# A nanobody against the RNA-binding protein KhpA

An arginine stands out on the helical face of KhpA, beside a patch of leucine, isoleucine and valine side chains. The nanobody described here is modelled on that surface. All structures and binding outcomes below come from prediction, not measurement.

Target sequence: MKQLLETIAKSLVDCPDEVQVSEVTGEQSIILELKVAPEDMGKVIGKQGRIAKAIRTVIKAAAVKENKRVVVEII

Starting nanobody: EVQLVESGGGLVQPGRSLTLSCAASGFTISNAILGWYRQAPGKQRELVAAIILEYAGYADSVKGRFTISRDNAKNSIYLQMNSLRPEDTALYYCAAFSAKGGADYWGQGTQVTVSS

Predicted structure:
Amino acid sequence: MKQLLETIAKSLVDCPDEVQVSEVTGEQSIILELKVAPEDMGKVIGKQGRIAKAIRTVIKAAAVKENKRVVVEII
Amino acid sequence: EVQLVESGGGLVQPGRSLTLSCAASGFTISNAILGWYRQAPGKQRELVAAIILEYAGYADSVKGRFTISRDNAKNSIYLQMNSLRPEDTALYYCAAFSAKGGADYWGQGTQVTVSS
Repeated sequence: MKQLLETIAKSLVDCPDEVQVSEVTGEQSIILELKVAPEDMGKVIGKQGRIAKAIRTVIKAAAVKENKRVVVEII
Repeated sequence: EVQLVESGGGLVQPGRSLTLSCAASGFTISNAILGWYRQAPGKQRELVAAIILEYAGYADSVKGRFTISRDNAKNSIYLQMNSLRPEDTALYYCAAFSAKGGADYWGQGTQVTVSS
């Protein structure tokens, strides 16, 4: 899941070298923290959050196939 | 010039199937975030399905009934809609979110009407 989110984010931004994905394991879920350059934040979120919604929907589906609960946080 | 052109909509009875197509031109879809969104009268546009690389995700309301797919050779994406219900009635839009420039692209939409 971490590598998938990293690949997606790098494809969207102007500064792919600033993309960092951190995994935080909670008791009930895995939290993926996506950090991008400040000027790229809008490219990952999109108008009305539509890009972020698409990313979260795909990542959630992929995690379910591995029997995991994953939450994506964009910071 | 980037264009997305939807087709395949129509009037169908509940329980039937439709396949929507979206032909992309002016960019290559292989690494783009692609999706189908729909908007019923008086409602906001909502995500139906998204595909990124080979990974697909769906809204809860369509899971198990709809399948998003793509054909990189034809630069196109598809939405197979099975077991259609009256609440699926909406204008369906193809969307692409380009890596370069962060621009979002939308088609003009194709109408799907599910009625007896």

Numbering runs sequentially along each chain, without an antibody scheme. Initially, binder I33, I52 and Y55 cover target L4, I8, L12, I55 and V58. Binder F97 meets target I51, while framework Y37, R45 and W106 surround the target arginine, R50. Each step mutates the baseline, meaning the best binder so far.

## 1. G57A and G102L

With G57A and G102L, the predicted hold on the target is far looser. The glycines originally skim the target, 57 at T57, V58 and A61, and 102 at K43. The variant has no reliable pose, perhaps because one position lacks room for a side chain.

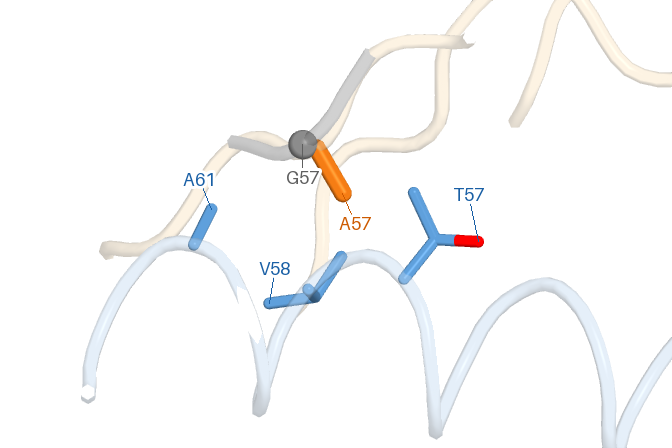
G57A overlaid on the earlier pose near target T57, V58 and A61, with the old side chain gray, the new orange and target residues blue. Each close-up shows one of several predicted models, with close polar atoms joined by dashes; a bond that most other predictions lack is treated as absent in the text.

## 2. G57R and G102K

Predicted binding after G57R and G102K is greatly reduced, again without a dependable pose. Both bulk and charge could matter, since the new lysine would sit near target K43.

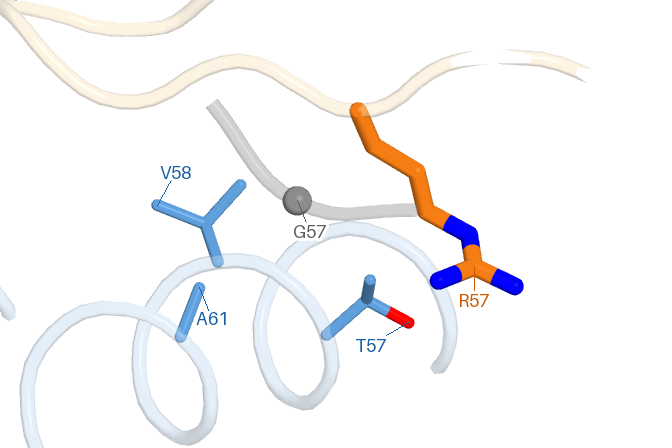
G57R beside target T57, V58 and A61.

## 3. N31G and I33V

Following N31G and I33V, modelled binding is greatly enhanced, and both enter the baseline. In CDR1, residue 31 gives up a faint contact with target S11, and the shorter V33 trades target I8 and I55 for I51 while keeping L12.

The pose shifts, bringing binder I52, L53 and Y55 against target A54, S11 and I8, respectively. Target R50 loses its backbone hydrogen bond with binder Y37 but escapes the like charge of binder R45. Closer CDR2 packing and less repulsion may explain the gain, though neither mutation is tested alone.

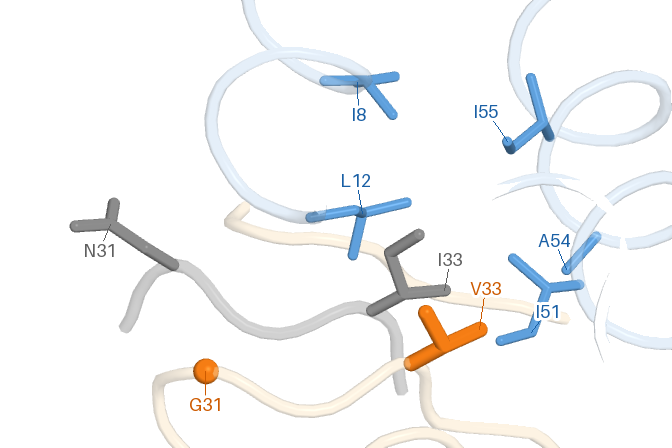
I33V and N31G with target I8, L12, I51 and I55.

## 4. Y58H and D104E

Versus the baseline, Y58H with D104E is predicted to bind worse. Residue 58 still grazes target T57, while the longer E104 reaches target I51 and hydrogen-bonds to the K47 backbone. However, the recent CDR2 gains disappear and binder R45 returns toward target R50, a shift that plausibly outweighs the new bond.

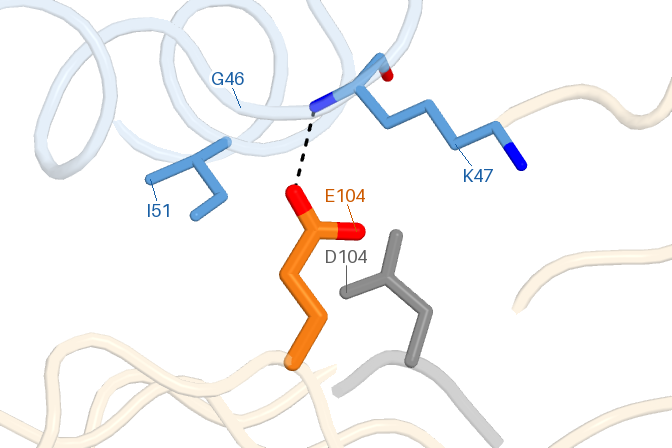
D104E with target G46, K47 and I51.

## 5. L53F and F97P

Computed binding deteriorates sharply after L53F and F97P. F53 adds target I8, which binder Y55 loses. P97 keeps target I51 but releases R50, although binder D104 gains a salt bridge to that arginine. Proline may cover too little surface or constrain CDR3.

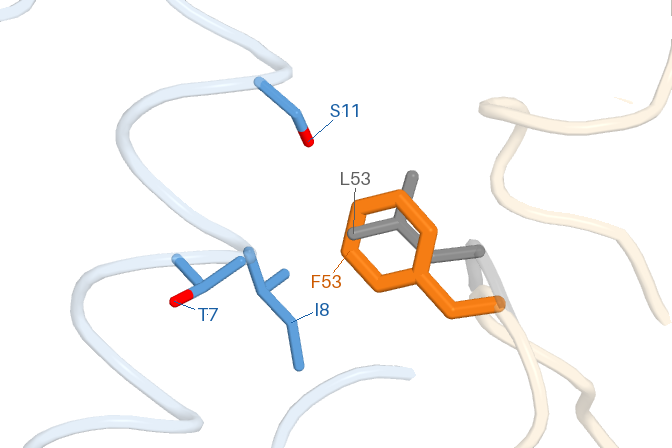
L53F with target T7, I8 and S11.

## 6. V33I, G57I and F97G

Together, V33I, G57I and F97G make the expected hold far looser. No credible pose remains to show why. Glycine removes the ring lying against target R50 and I51, while the isoleucines may crowd the interface.

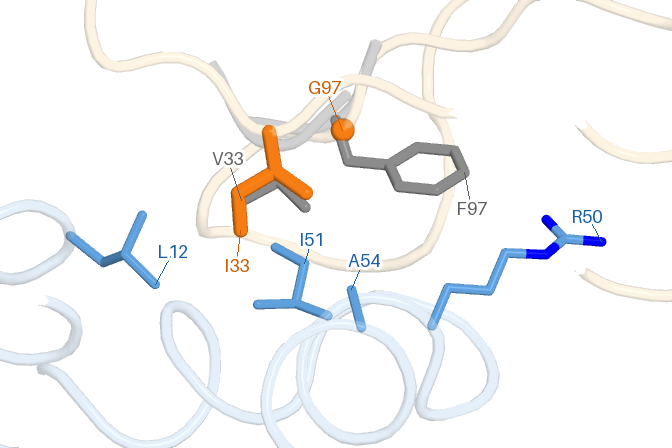
V33I and F97G overlaid on the earlier pose, with target L12, R50, I51 and A54.

## 7. A56Y and F97M

Predicted binding after A56Y and F97M is essentially unchanged, so the baseline stays. Flexible, nonpolar methionine takes over the ring's contacts with target R50 and I51. Despite its size, Y56 only brushes target V58 and A61, as alanine does.

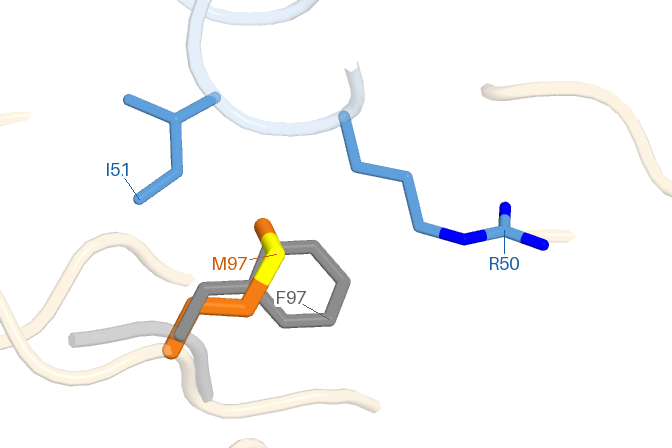
F97M against target R50 and I51.

## 8. A56I and F97Y

Following A56I and F97Y, modelled binding is about the same, and neither is kept. I56 remains peripheral. Y97 retains target I51 and trades R50 for K43, hydrogen-bonding to its backbone. Binder V33 loses target L12, so gains and losses may cancel.

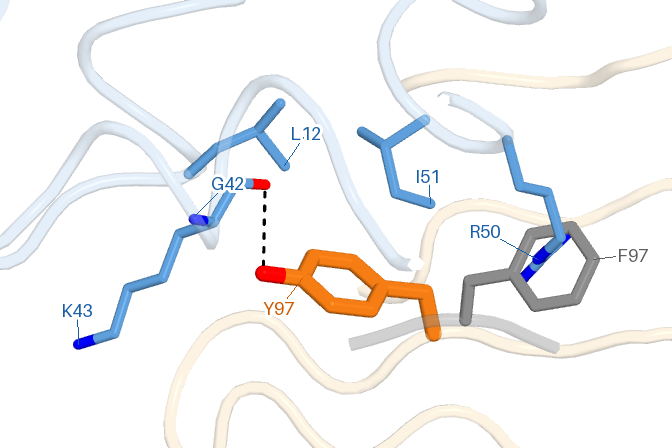
F97Y among target K43, R50 and I51.

## 9. I52V and Y55D

Against the baseline, I52V with Y55D is expected to bind far worse, and its placement is uncertain. Baseline I52 nestles among target I8, A54, I55 and V58, while Y55 covers target L4 and I8. Shortening one and charging the other probably suits this greasy patch poorly.

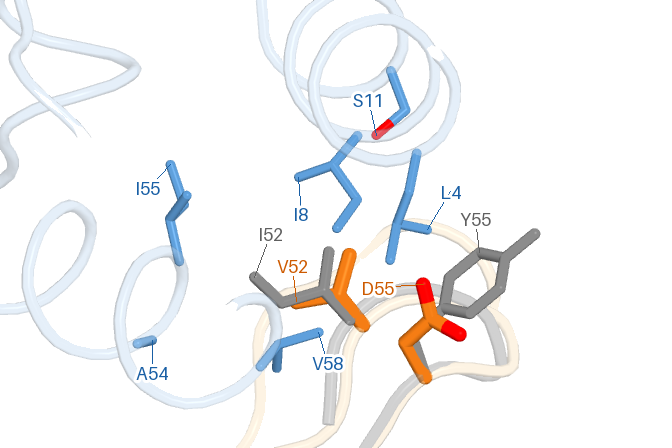
Y55D and I52V overlaid on the earlier pose, with target L4, I8, I55 and V58.

## 10. Y58F and F97H

Computed binding remains comparable after Y58F and F97H, and the baseline stands. F58 still grazes target T57, and H97 preserves contact with target R50 and I51. A new salt bridge from binder K100 to target D14 brings no evident net benefit.

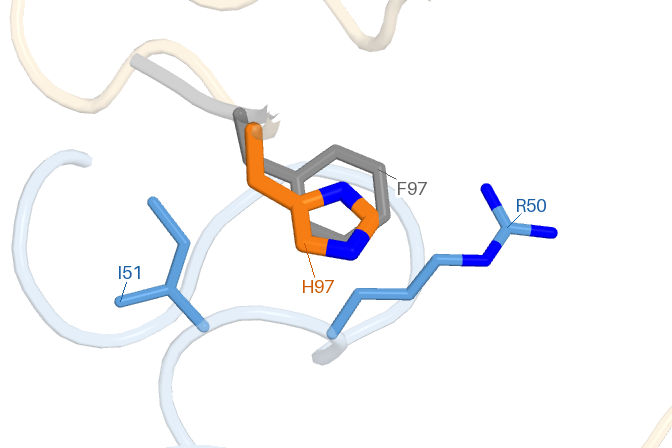
F97H against target R50 and I51.

## 11. I52R, F97W and D104W

With I52R, F97W and D104W, the predicted hold is far looser, and no trustworthy pose emerges. Arginine would bring charge into the hydrophobic surroundings of binder position 52, and two tryptophans might overcrowd CDR3.

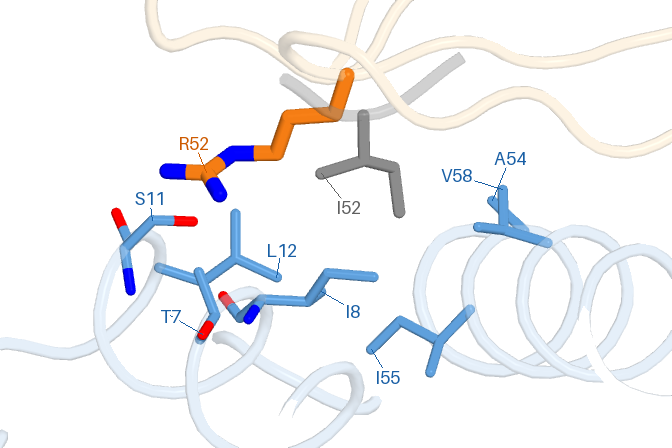
I52R overlaid on the earlier pose, with target I8, A54, I55 and V58.

## 12. G57I and F97L

Expected binding after G57I and F97L is greatly reduced, with no settled pose. Since binder position 97 accepts several replacements, suspicion falls on the branched I57, which would press toward target T57, V58 and A61.

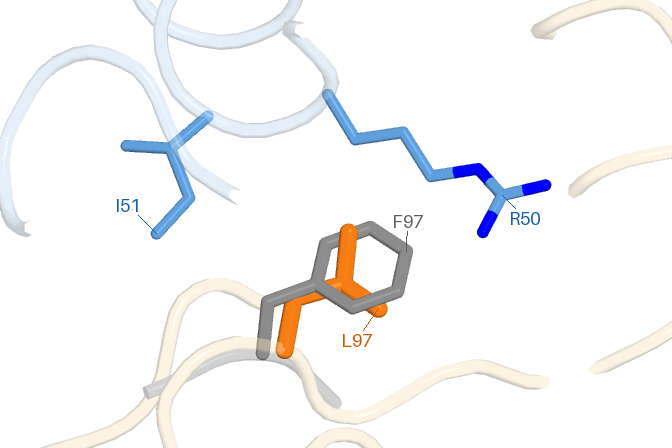
F97L overlaid on the earlier pose, with target R50 and I51.

## 13. I52L and A56M

Following I52L and A56M, modelled binding is much weaker, and the binder cannot be placed reliably. Position 56 has already accepted large residues, so leucine's different branching may fit poorly among target I8, A54, I55 and V58.

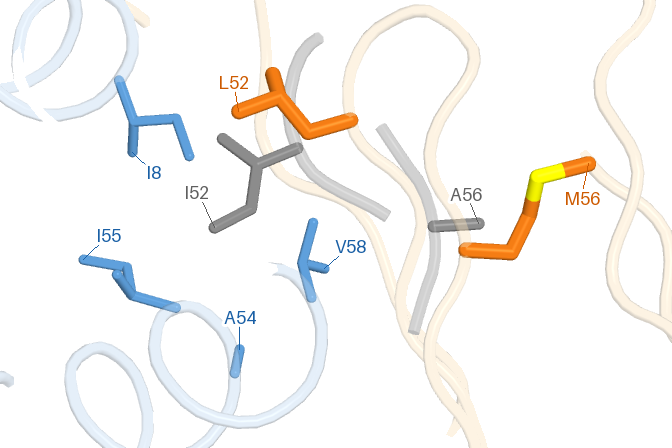
I52L and A56M with target I8, A54, I55 and V58.

## 14. I52V, Y55M and A56V

Versus the baseline, I52V with Y55M and A56V is predicted to bind far worse. V52, one carbon smaller, loses target A54 and I55. M55 keeps target L4 but swaps I8 for V58, and binder V56 stays marginal. Thinner hydrophobic packing is the likely cost.

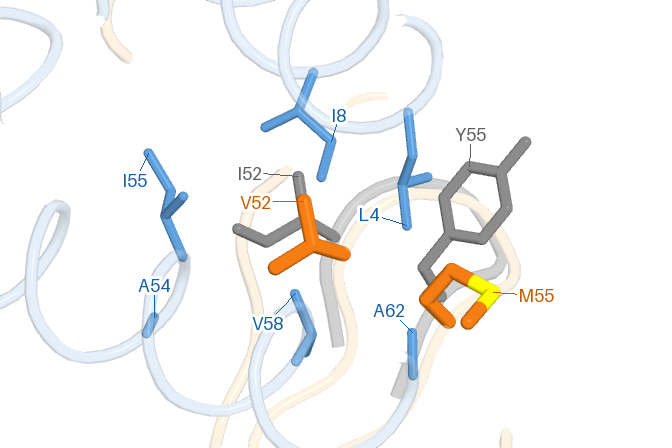
I52V and Y55M with target L4, I8, A54, I55 and V58.

## 15. T28S, A56P and F97L

Computed binding improves after T28S, A56P and F97L, and all three join the baseline. The contacts do not explain why: S28 makes no lasting contact, P56 skims target V58 and A61, and L97 meets target R50 and I51, all as before. Proline may steady CDR2. The result also points to G57I as the problem in step 12.

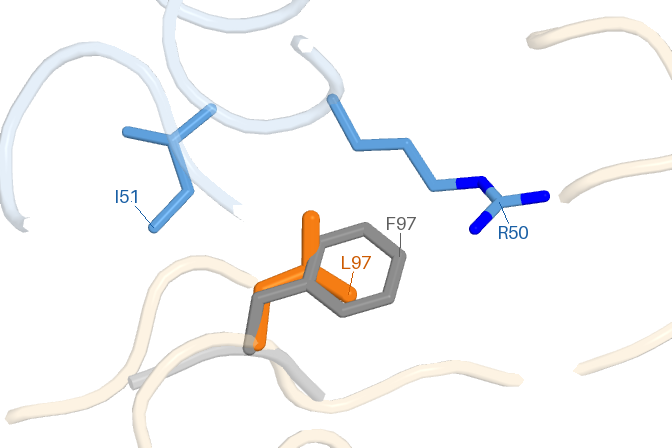
F97L against target R50 and I51.

## 16. S98D and G101A

With S98D and G101A, the predicted hold is tighter, and both are carried forward. Residue 98 loses a faint contact with target I51, and neither new side chain engages the target steadily. Between them, binder A99 gains target L12 and K43, and binder K100 also reaches L12, suggesting a better-seated CDR3.

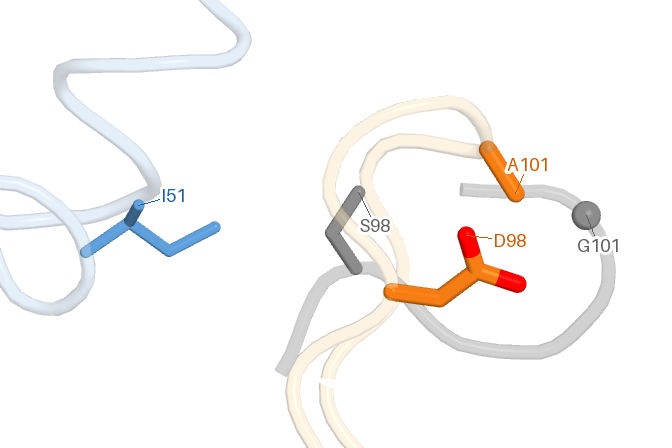
S98D and G101A with target I51.

## 17. L53K and L97F

Expected binding after L53K and L97F is about unchanged, so neither is adopted. K53 keeps target S11 and adds T7. F97 covers target R50 and I51 just as leucine does, consistent with a tolerant position.

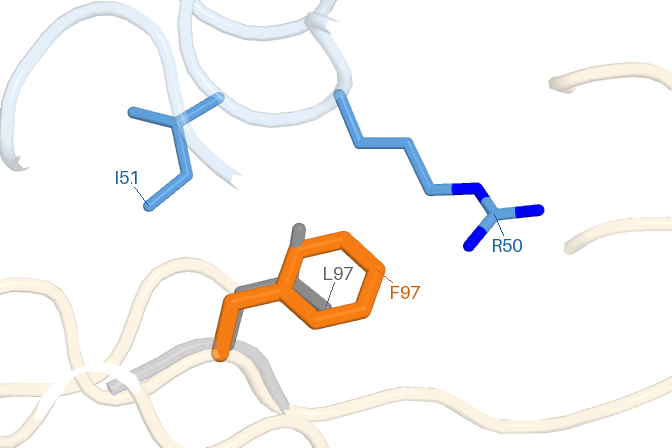
L97F against target R50 and I51.

## 18. I52W, L53V and P56W

Following I52W, L53V and P56W, modelled binding falls steeply, leaving no convincing pose. Tryptophan at 52 probably overfills the space between target I8 and V58, although the other mutations may contribute.

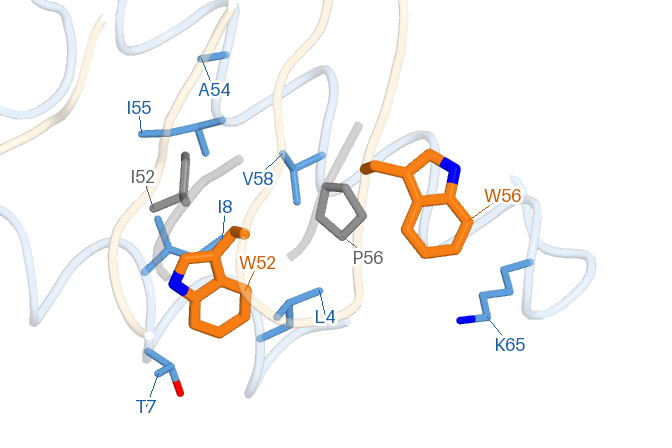
I52W and P56W with target I8, A54, I55 and V58.

## 19. I52L and G102L

Against the baseline, I52L with G102L is predicted to bind worse. L52 keeps isoleucine's partners, and L102 adds target G42 and K43 while retaining its backbone hydrogen bond to target K47. However, binder V33 loses target L12 and binder Y55 loses target I8, hinting at disturbed packing nearby. That a pose survives with L102 makes G57A the likelier culprit in step 1.

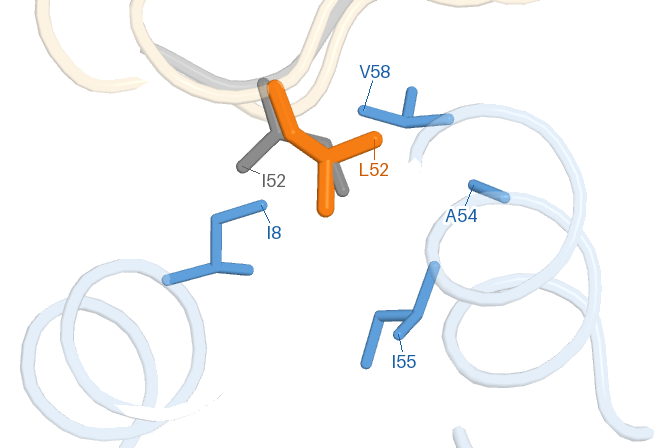
I52L among target I8, A54, I55 and V58.

## What KhpA wants from a binder

The best design is the baseline from step 16, carrying T28S, N31G, I33V, A56P, F97L, S98D and G101A. It is predicted to bind far better than the start, with a confidently modelled interface.

Final nanobody: EVQLVESGGGLVQPGRSLTLSCAASGFSISGAVLGWYRQAPGKQRELVAAIILEYPGYADSVKGRFTISRDNAKNSIYLQMNSLRPEDTALYYCAALDAKAGADYWGQGTQVTVSS

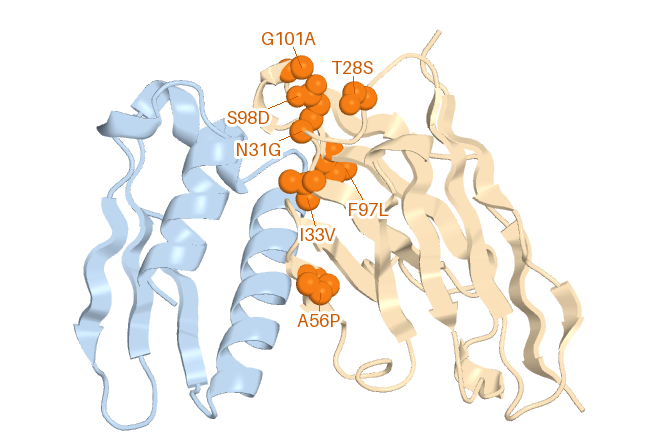
The final complex, with the target pale blue, the binder pale orange and side chains that differ from the start as orange spheres.

The predictions favor a closely fitted hydrophobic center: binder I52 among target I8, A54, I55 and V58, aromatic Y55 over target L4 and I8, and compact V33, introduced with G31, against target L12 and I51. Binder position 97 is more permissive, with leucine, phenylalanine, methionine and histidine all covering target R50 and I51.

Around this center, binder L47 rests on target K53 and T57, W106 on target R50, and A99 and K100 on target L12. Acidic side chains complement the basic rim, with salt bridges from binder D60 to target K60 and from binder D104 to target R50.

The predictions also favor keeping binder G57, I52 and Y55 and avoiding proline or glycine at 97. Every variant that departs from this fares worse, although each carries other mutations too. Extra contacts at the edge appear to be worth little when the central packing loosens.